Q: How can a small protein grip a surface that mixes oily side chains with charged and polar groups already well served by water? The target is the small ribosomal subunit protein uS11 from Rickettsia peacockii.

Its sequence is: MNQTVKVKKKKKTITLGVVHIRASFNNTIVTFTDIQGNTISSASAGGNGFKGARKATPYAAQVTIDRASEKAKEYGLKTISIRIGGPGAQRESAMRALFGQNFVVTSILDVSSIAHNGVRPPKRRRV

The starting minibinder, 89 residues long, is: NEEEEELVEEFVEIMLIAKKNFKEILRYAKKHGKLYDFAESFKKGMKKLFKSVLKRIKSKSLRKYLKRFVKNMKRKFKEKFEEVEEEEQ

Predicted complex (target, then binder):
């Protein structure tokens, strides 16, 4: 019977959150926040013991997503918006891992204005 | 009761938010060759959430409303999926 006044173990109200994924060529960082931007969990490949080039591998991305997601699930998140940035190829592995976490995805936003192609696109600003 | 009404309202809000950007998500998934995989994941997650919410609702009228709402939302998501599936890339 656990009433709604009990936050921690109680009835799972439906909780919205945001996941920020930064997949650079040199690292993978995953941060879950509430809708106000307050951090709920954070993980990075470097923080999980990967060094050098291994921080941007598919495996490192998967581990980073899994670790951040475990903490977010303990917090009670069920629905998320995804904000993904960076050109790293490991972002595919991060997304696959995230879909395997059984979140209900409400949005996906690519916040990287430069992410694709490896070209230096900002010089013209196609206004 | 009041708790059940709040839970239903929260679920409805989540479904409406999902509807707002569903085609955008589908196009992203389609661009990456993951359209059907994403659609299946979304369906499974929505079904699981719906069952979890329904389990907590004892009011017969709220259960009937929720089931009707979900039926209508599934139709709308299916229509949006078909529209994106048929788009040329």
């Amino acid at each position: 019977m656990n009433q709604t006044v009990k936050v921690k173990k109680k009835k799972k109200t439906i909780t919205l959150g945001v996941v920020h994924i930064r997949a650079s060529f040199n690292n993978t960082i995953v941060t879950f926040t509430d809708i106000q931007g307050n951090t709920i969990s954070s993980a990075s490949a470097g923080g999980n013991g990967f060094k050098g080039a291994r921080k941007a591998t598919p495996y490192a991305a998967q581990v980073t997503i899994d670790r951040a997601s475990e903490k977010a699930k303990e917090y009670g998140l069920k629905t998320i918006s995804i904000r993904i940035g960076g050109p790293g190829a490991q972002r595919e592995s991060a997304m696959r891992a995230l879909f395997g976490q059984n979140f209900v995805v409400t949005s996906i936003l690519d916040v990287s204005s430069i992410a694709h192609n490896g070209v230096r696109p900002p010089k013209r600003r196609r206004v | 009761n009041e708790e059940e009404e709040e839970l239903v309202e929260e679920f409805v809000e989540i479904m409406l938010i999902a509807k707002k950007n569903f085609k955008e998500i589908l196009r992203y998934a389609k661009k990456h060759g993951k359209l059907y995989d994403f659609a299946e994941s979304f369906k499974k997650g929505m079904k699981k959430l719906f069952k979890s919410v329904l389990k907590r609702i004892k009011s017969k009228s709220l259960r009937k409303y929720l089931k009707r709402f979900v039926k209508n939302m599934k139709r709308k998501f299916k229509e949006k999926f078909e529209e994106v599936e048929e788009e040329e890339q």

A: It has to cover nonpolar surface while compensating the polar groups it takes out of water. Every structure and binding outcome here comes from computation rather than experiment. Each trial mutates the template, meaning the best binder so far.

Q: Is complex formation predicted to be favoured or disfavoured by phenylalanine in place of Ser41?

A: Strongly favoured, and this variant becomes the template. The starting design has no reliable placement on the target. With the mutation, the ring on the binder's second helix lies against target Phe99 and Gly100. Glycine has no side chain, so it plausibly leaves room for a ring to settle beside Phe99.

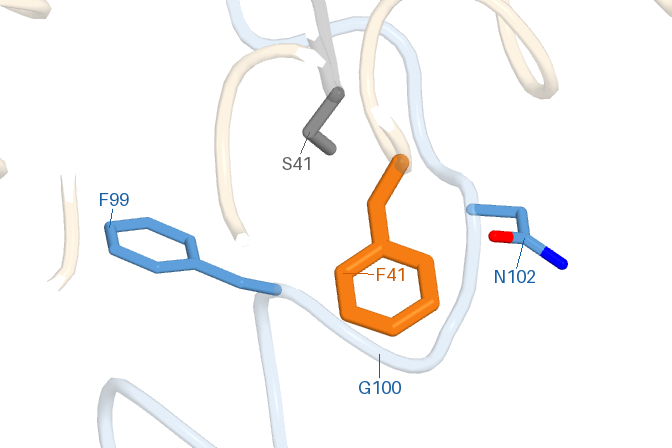
Phenylalanine in place of Ser41, with the old side chain grey, the new one orange, and target Phe99, Gly100 and Asn102 blue. Throughout, dashed lines are the polar contacts of just the one model drawn; only those that persist from model to model count as bonds in the text.

Q: Describe the change in predicted affinity with phenylalanine in place of Ile25 and isoleucine in place of Ala29.

A: It falls sharply, so the template stays. On the first helix, Ile25 rests along target Val105 to Ile108, while Ala29 grazes target Phe99. The variant cannot be placed with confidence. Both side chains grow, which suggests crowding, though either could be responsible.

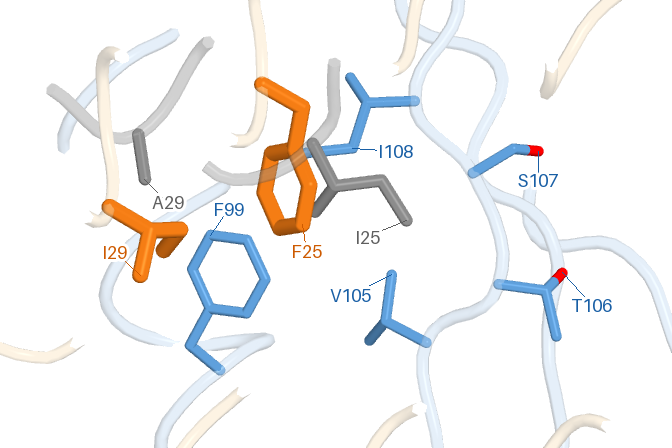
Phenylalanine in place of Ile25 and isoleucine in place of Ala29, with target Phe99 and Val105 to Ile108.

Q: Might a variant with arginine in place of His32 and serine in place of Phe41 be expected to bind more poorly?

A: No; it is predicted to bind better, and becomes the template. His32, on the first helix, scarcely reaches target Glu92, whereas the longer, positively charged arginine lies against it and forms a salt bridge. Ser41 trades the ring's contacts for hydrogen bonds to target Asn102 and the backbone of Phe99 and Asn102. Binder Tyr28 and Ala29 also settle against Phe99.

This design differs from the start only by Arg32, so arginine accounts for the gain over the start. Whether serine beats phenylalanine alongside it is untested.

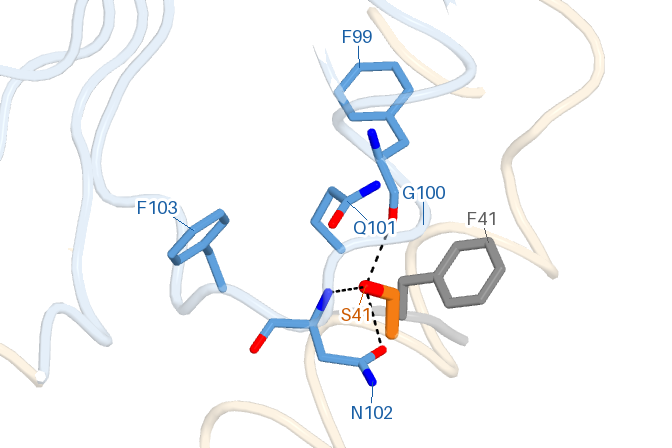
Serine in place of Phe41, with target Phe99 to Phe103.

Q: Do threonine in place of Ile17 and leucine in place of Lys34 favour or disfavour the modelled complex?

A: They favour it, and both enter the template. Position 17, on the first helix, only brushes target Thr106 either way. On the second helix, Lys34 lies against target Arg96, while leucine reaches Phe99 too. Binder Asp37 gains a salt bridge to Arg96, though Tyr28 and Ala29 lose their hold on Phe99. Replacing a positive charge beside arginine with a nonpolar group may help, but this trial does not separate the mutations.

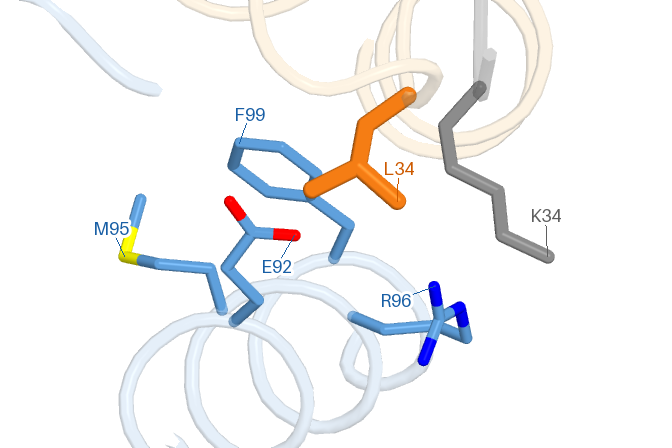
Leucine in place of Lys34, with target Glu92, Met95, Arg96 and Phe99.

Q: How does predicted affinity change with methionine in place of Arg32?

A: It holds about steady, and the template keeps arginine. In this template Arg32 leans on target Glu92, whereas methionine touches Arg91, Glu92 and Met95. Binder Tyr28 gains a hydrogen bond to Arg91, and Leu7 leaves target Thr13. Reaching this target helix may matter more than carrying a charge.

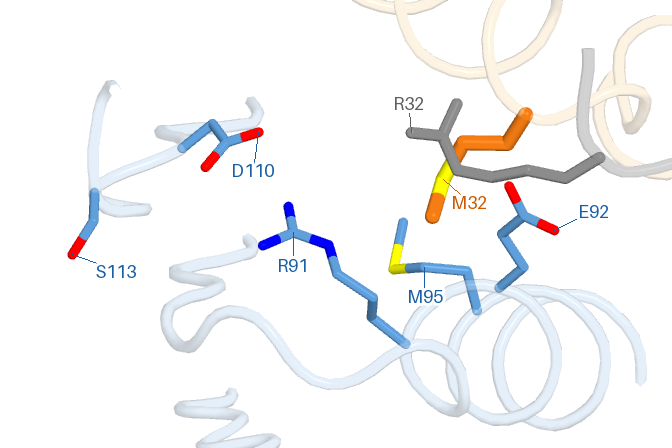
Methionine in place of Arg32, with target Arg91, Glu92 and Met95.

Q: Might lysine in place of Glu10 be expected to weaken binding?

A: No; predicted binding is similar, and the template stands. Glu10, on the first helix, touches target Thr13 and Ile14, hydrogen-bonding to the former and to the latter's backbone. Lysine instead lies along target Ile14 and Leu16. Binder Ser41 loses a hydrogen bond to target Asn102, and Arg32 nears the target's like-charged Arg91. New nonpolar contact may offset these costs.

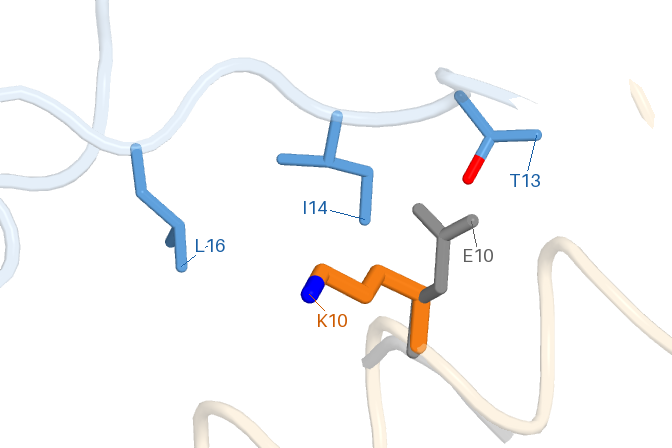
Lysine in place of Glu10, with target Thr13, Ile14 and Leu16.

Q: Is the predicted complex favoured or disfavoured by histidine in place of Arg32 and aspartate in place of Arg56?

A: Strongly disfavoured, so neither is kept. Histidine gives up most of arginine's contact with target Glu92. On the second helix, Arg56 donates a hydrogen bond to the backbone of target Thr13, which aspartate cannot do; it sits against target Lys12 instead. Binder Leu7 also loses Thr13. Either mutation, or both, could explain the drop.

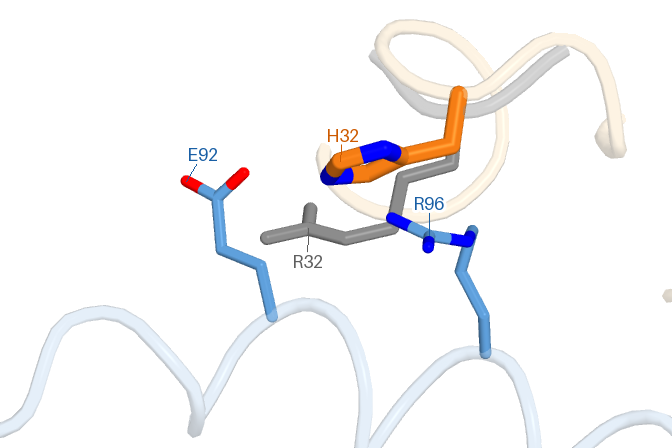
Histidine in place of Arg32, with the old binder laid onto the new pose and target Glu92 and Arg96 drawn.

Q: Describe the change in predicted affinity with asparagine in place of Tyr28 and phenylalanine in place of Leu34.

A: It stays about level, and the template is unchanged. Tyr28 spans target Met95 and Ile108, but the smaller asparagine keeps only Ile108. Phe34 adds Met95 to leucine's contacts with target Arg96 and Phe99. Binder Ala29, Arg32 and Ser41 pick up target Phe99, Met95 and Gly100, respectively, so gains may balance losses.

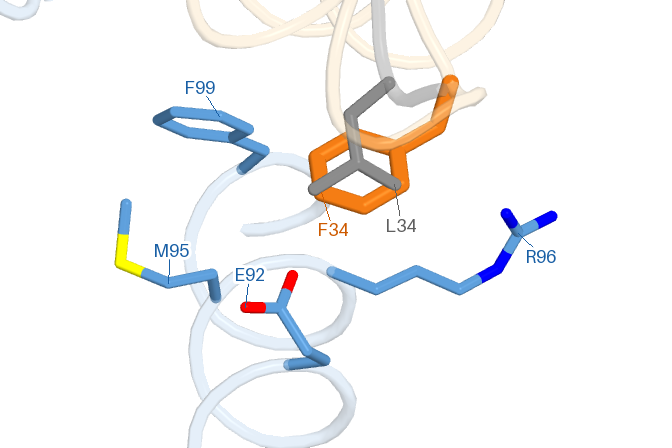
Phenylalanine in place of Leu34, with target Met95, Arg96 and Phe99.

Q: Might arginine in place of Asp37 and lysine in place of Gly45 be expected to give poorer binding?

A: Yes, far poorer binding is expected, and the template stays. Asp37 forms a salt bridge with target Arg96, while Gly45, further along the second helix, skims target Asn102, Phe103 and Val104. The variant has no dependable placement. Charge repulsion at 37 or crowding at 45 is conceivable, but this pair cannot distinguish them.

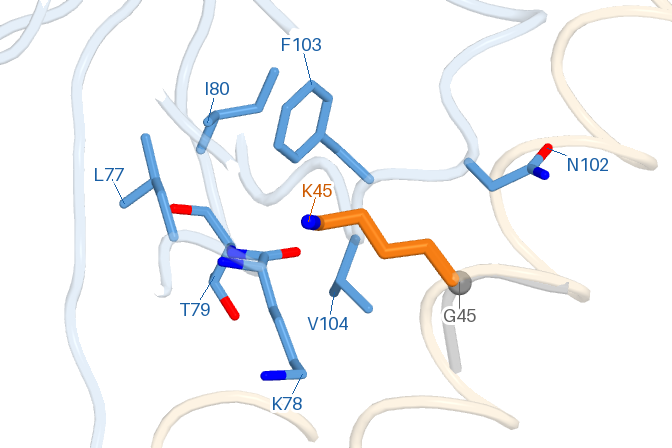
Lysine in place of Gly45, with the variant laid onto the earlier design's pose beside target Lys78 and Asn102 to Val104.

Q: Do lysine in place of Arg32 and leucine in place of Phe42 favour or disfavour predicted complex formation?

A: They disfavour it, and are dropped. Lysine loses arginine's contact with target Glu92 and sits near the positive Arg91. Position 42, on the second helix, meets target Val104 either way, and binder Met46 joins it. However, Ile25 loses target Thr106, and Arg56 loses its bond to the target's Thr13 backbone. Repulsion may contribute, though neither mutation is isolated.

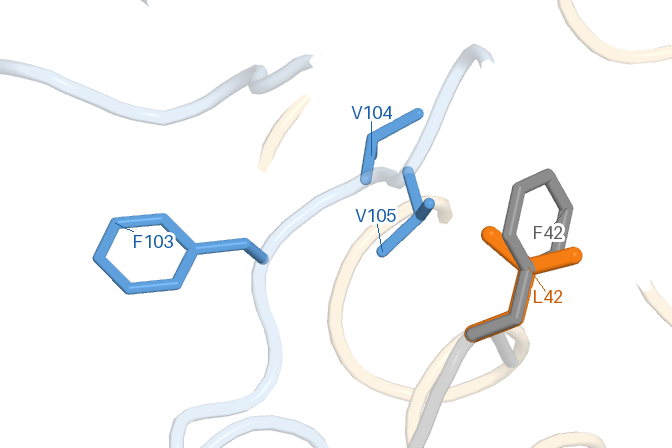
Leucine in place of Phe42, with target Phe103, Val104 and Val105.

Q: What happens to predicted affinity with valine in place of Ser41?

A: It falls steeply, so serine stays. Valine still touches target Phe99 but has no hydroxyl for the hydrogen bonds to Phe99 and Asn102. Binder Ile14, Phe42 and Lys44 lose target Leu16, Val104 and Asn102, respectively, although Phe11 gains target Ile14. Valine probably sacrifices serine's bonds without supplying the broad surface that phenylalanine offers in the first trial.

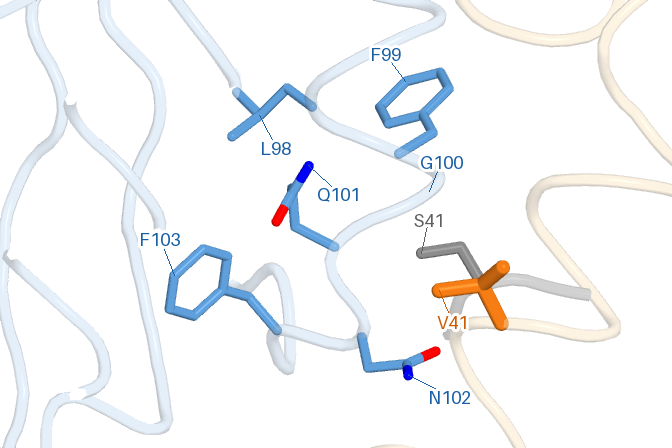
Valine in place of Ser41, with target Leu98 to Phe103.

Q: Might serine in place of Ala18 and leucine in place of Ile25 be expected to impair binding?

A: No; similar binding is predicted, and the template stands. On the first helix, Ala18 rests against target Thr106, whereas serine hydrogen-bonds to the backbone of Val105. Leu25 keeps target Val105, Ser107 and Ile108 but loses Thr106. This stretch seems to tolerate replacements of similar size.

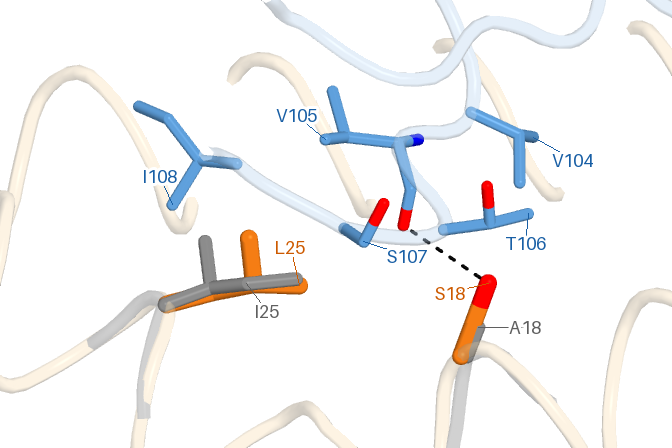
Serine in place of Ala18 and leucine in place of Ile25, with target Val104 to Ile108.

Q: Is the modelled complex favoured or disfavoured by lysine in place of Glu2 and isoleucine in place of Thr17?

A: Neither; predicted formation is about the same, and the template stays. Position 2, early in the first helix, has no lasting target contact in either form, and position 17 still only brushes target Thr106. Restoring isoleucine at no apparent cost suggests that Leu34 drives the earlier joint gain.

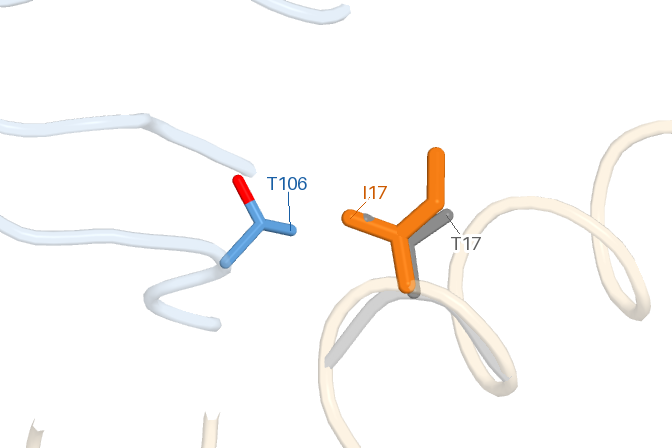
Isoleucine in place of Thr17, with target Thr106.

Q: Describe the change in predicted affinity with threonine in place of Glu10.

A: It holds roughly steady, and Glu10 remains. The shorter threonine keeps contact with target Ile14 but loses Thr13 and glutamate's hydrogen bonds, while binder Arg32 nears target Arg91. As with lysine here, those bonds appear dispensable, perhaps because water can replace them.

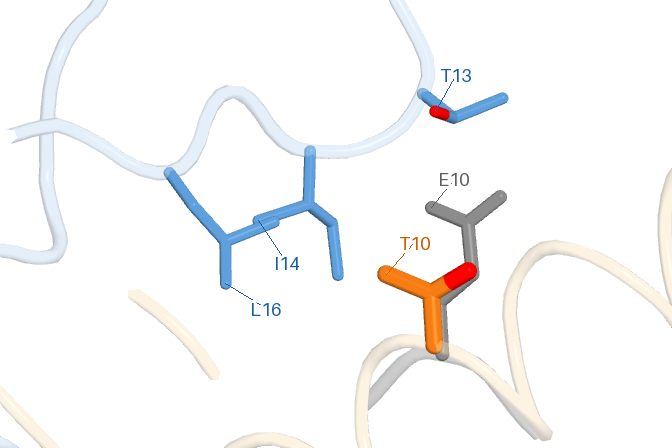
Threonine in place of Glu10, with target Thr13, Ile14 and Leu16.

Q: Might a variant with aspartate in place of Glu2 and histidine in place of Gly45 be expected to bind more poorly?

A: Yes, much poorer binding is predicted, and neither is kept. The variant finds no convincing placement. In the template, Glu2 makes no sustained target contact, while Gly45 lies just against target Asn102 to Val104. Crowding at 45 would fit both this result and the one with lysine, although neither tests that position alone.

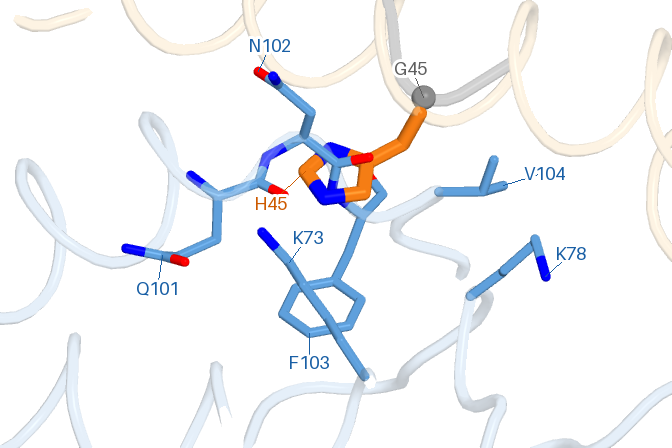
Histidine in place of Gly45, with the variant laid onto the earlier design's pose beside target Lys78 and Gln101 to Val104.

Q: Is predicted complex formation favoured or disfavoured by lysine in place of Asp37?

A: Favoured, and lysine enters the template. The salt bridge to target Arg96 gives way to lysine lying alongside that residue, and binder Tyr28 regains target Phe99. Charge alone would suggest the opposite outcome. Better packing may compensate, but the contacts do not fully explain it. The result also makes repulsion a weaker explanation for the earlier drop with Arg37 and Lys45.

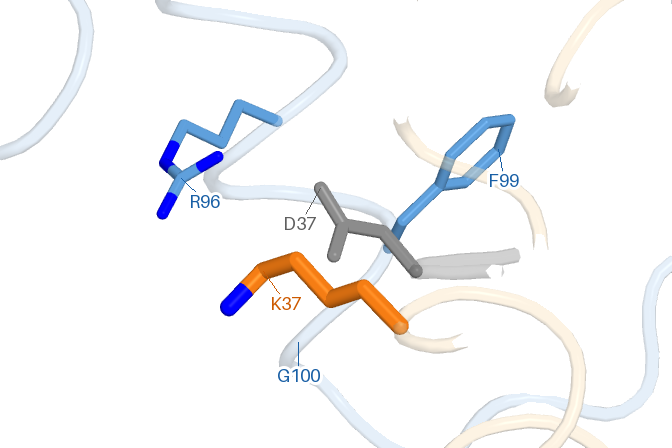
Lysine in place of Asp37, with target Arg96, Phe99 and Gly100.

Q: Which design is best overall?

A: This last template, which carries Thr17, Arg32, Leu34 and Lys37. It is predicted to bind far better than the start, and its interface is modelled with confidence.

Its sequence is: NEEEEELVEEFVEIMLTAKKNFKEILRYAKKRGLLYKFAESFKKGMKKLFKSVLKRIKSKSLRKYLKRFVKNMKRKFKEKFEEVEEEEQ

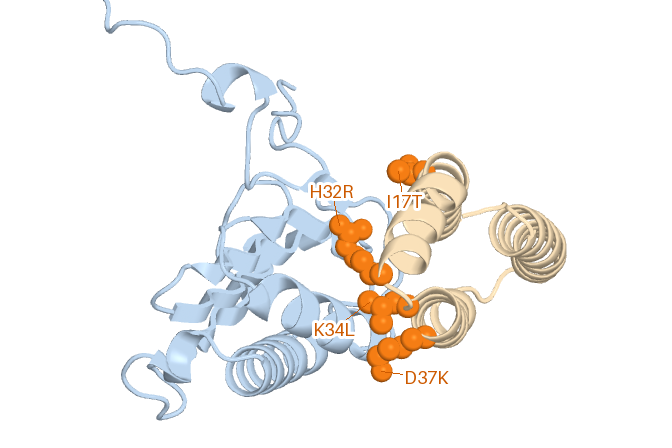
The whole final complex, with the target pale blue, the binder pale orange, and side chains that differ from the start as orange spheres.

Q: What does this target want from a binder?

A: The predictions favour nonpolar cover for target Phe99, supplied by binder Tyr28, Ala29, Leu34 and Phe38, and a medium-sized aliphatic residue at 25 along target Val105 to Ile108. They favour arginine or methionine at 32 to reach target Glu92, lysine over aspartate at 37, and serine at 41 to hydrogen-bond with the target backbone. Phenylalanine at 41 also helps in the starting background, and binder positions 2, 10 and 17 appear tolerant.

They disfavour valine at 41. With less certainty, because the mutations come in pairs, they also argue against bulky residues at 45, enlarging 25 and 29 together, combining His32 with Asp56, and combining Lys32 with Leu42.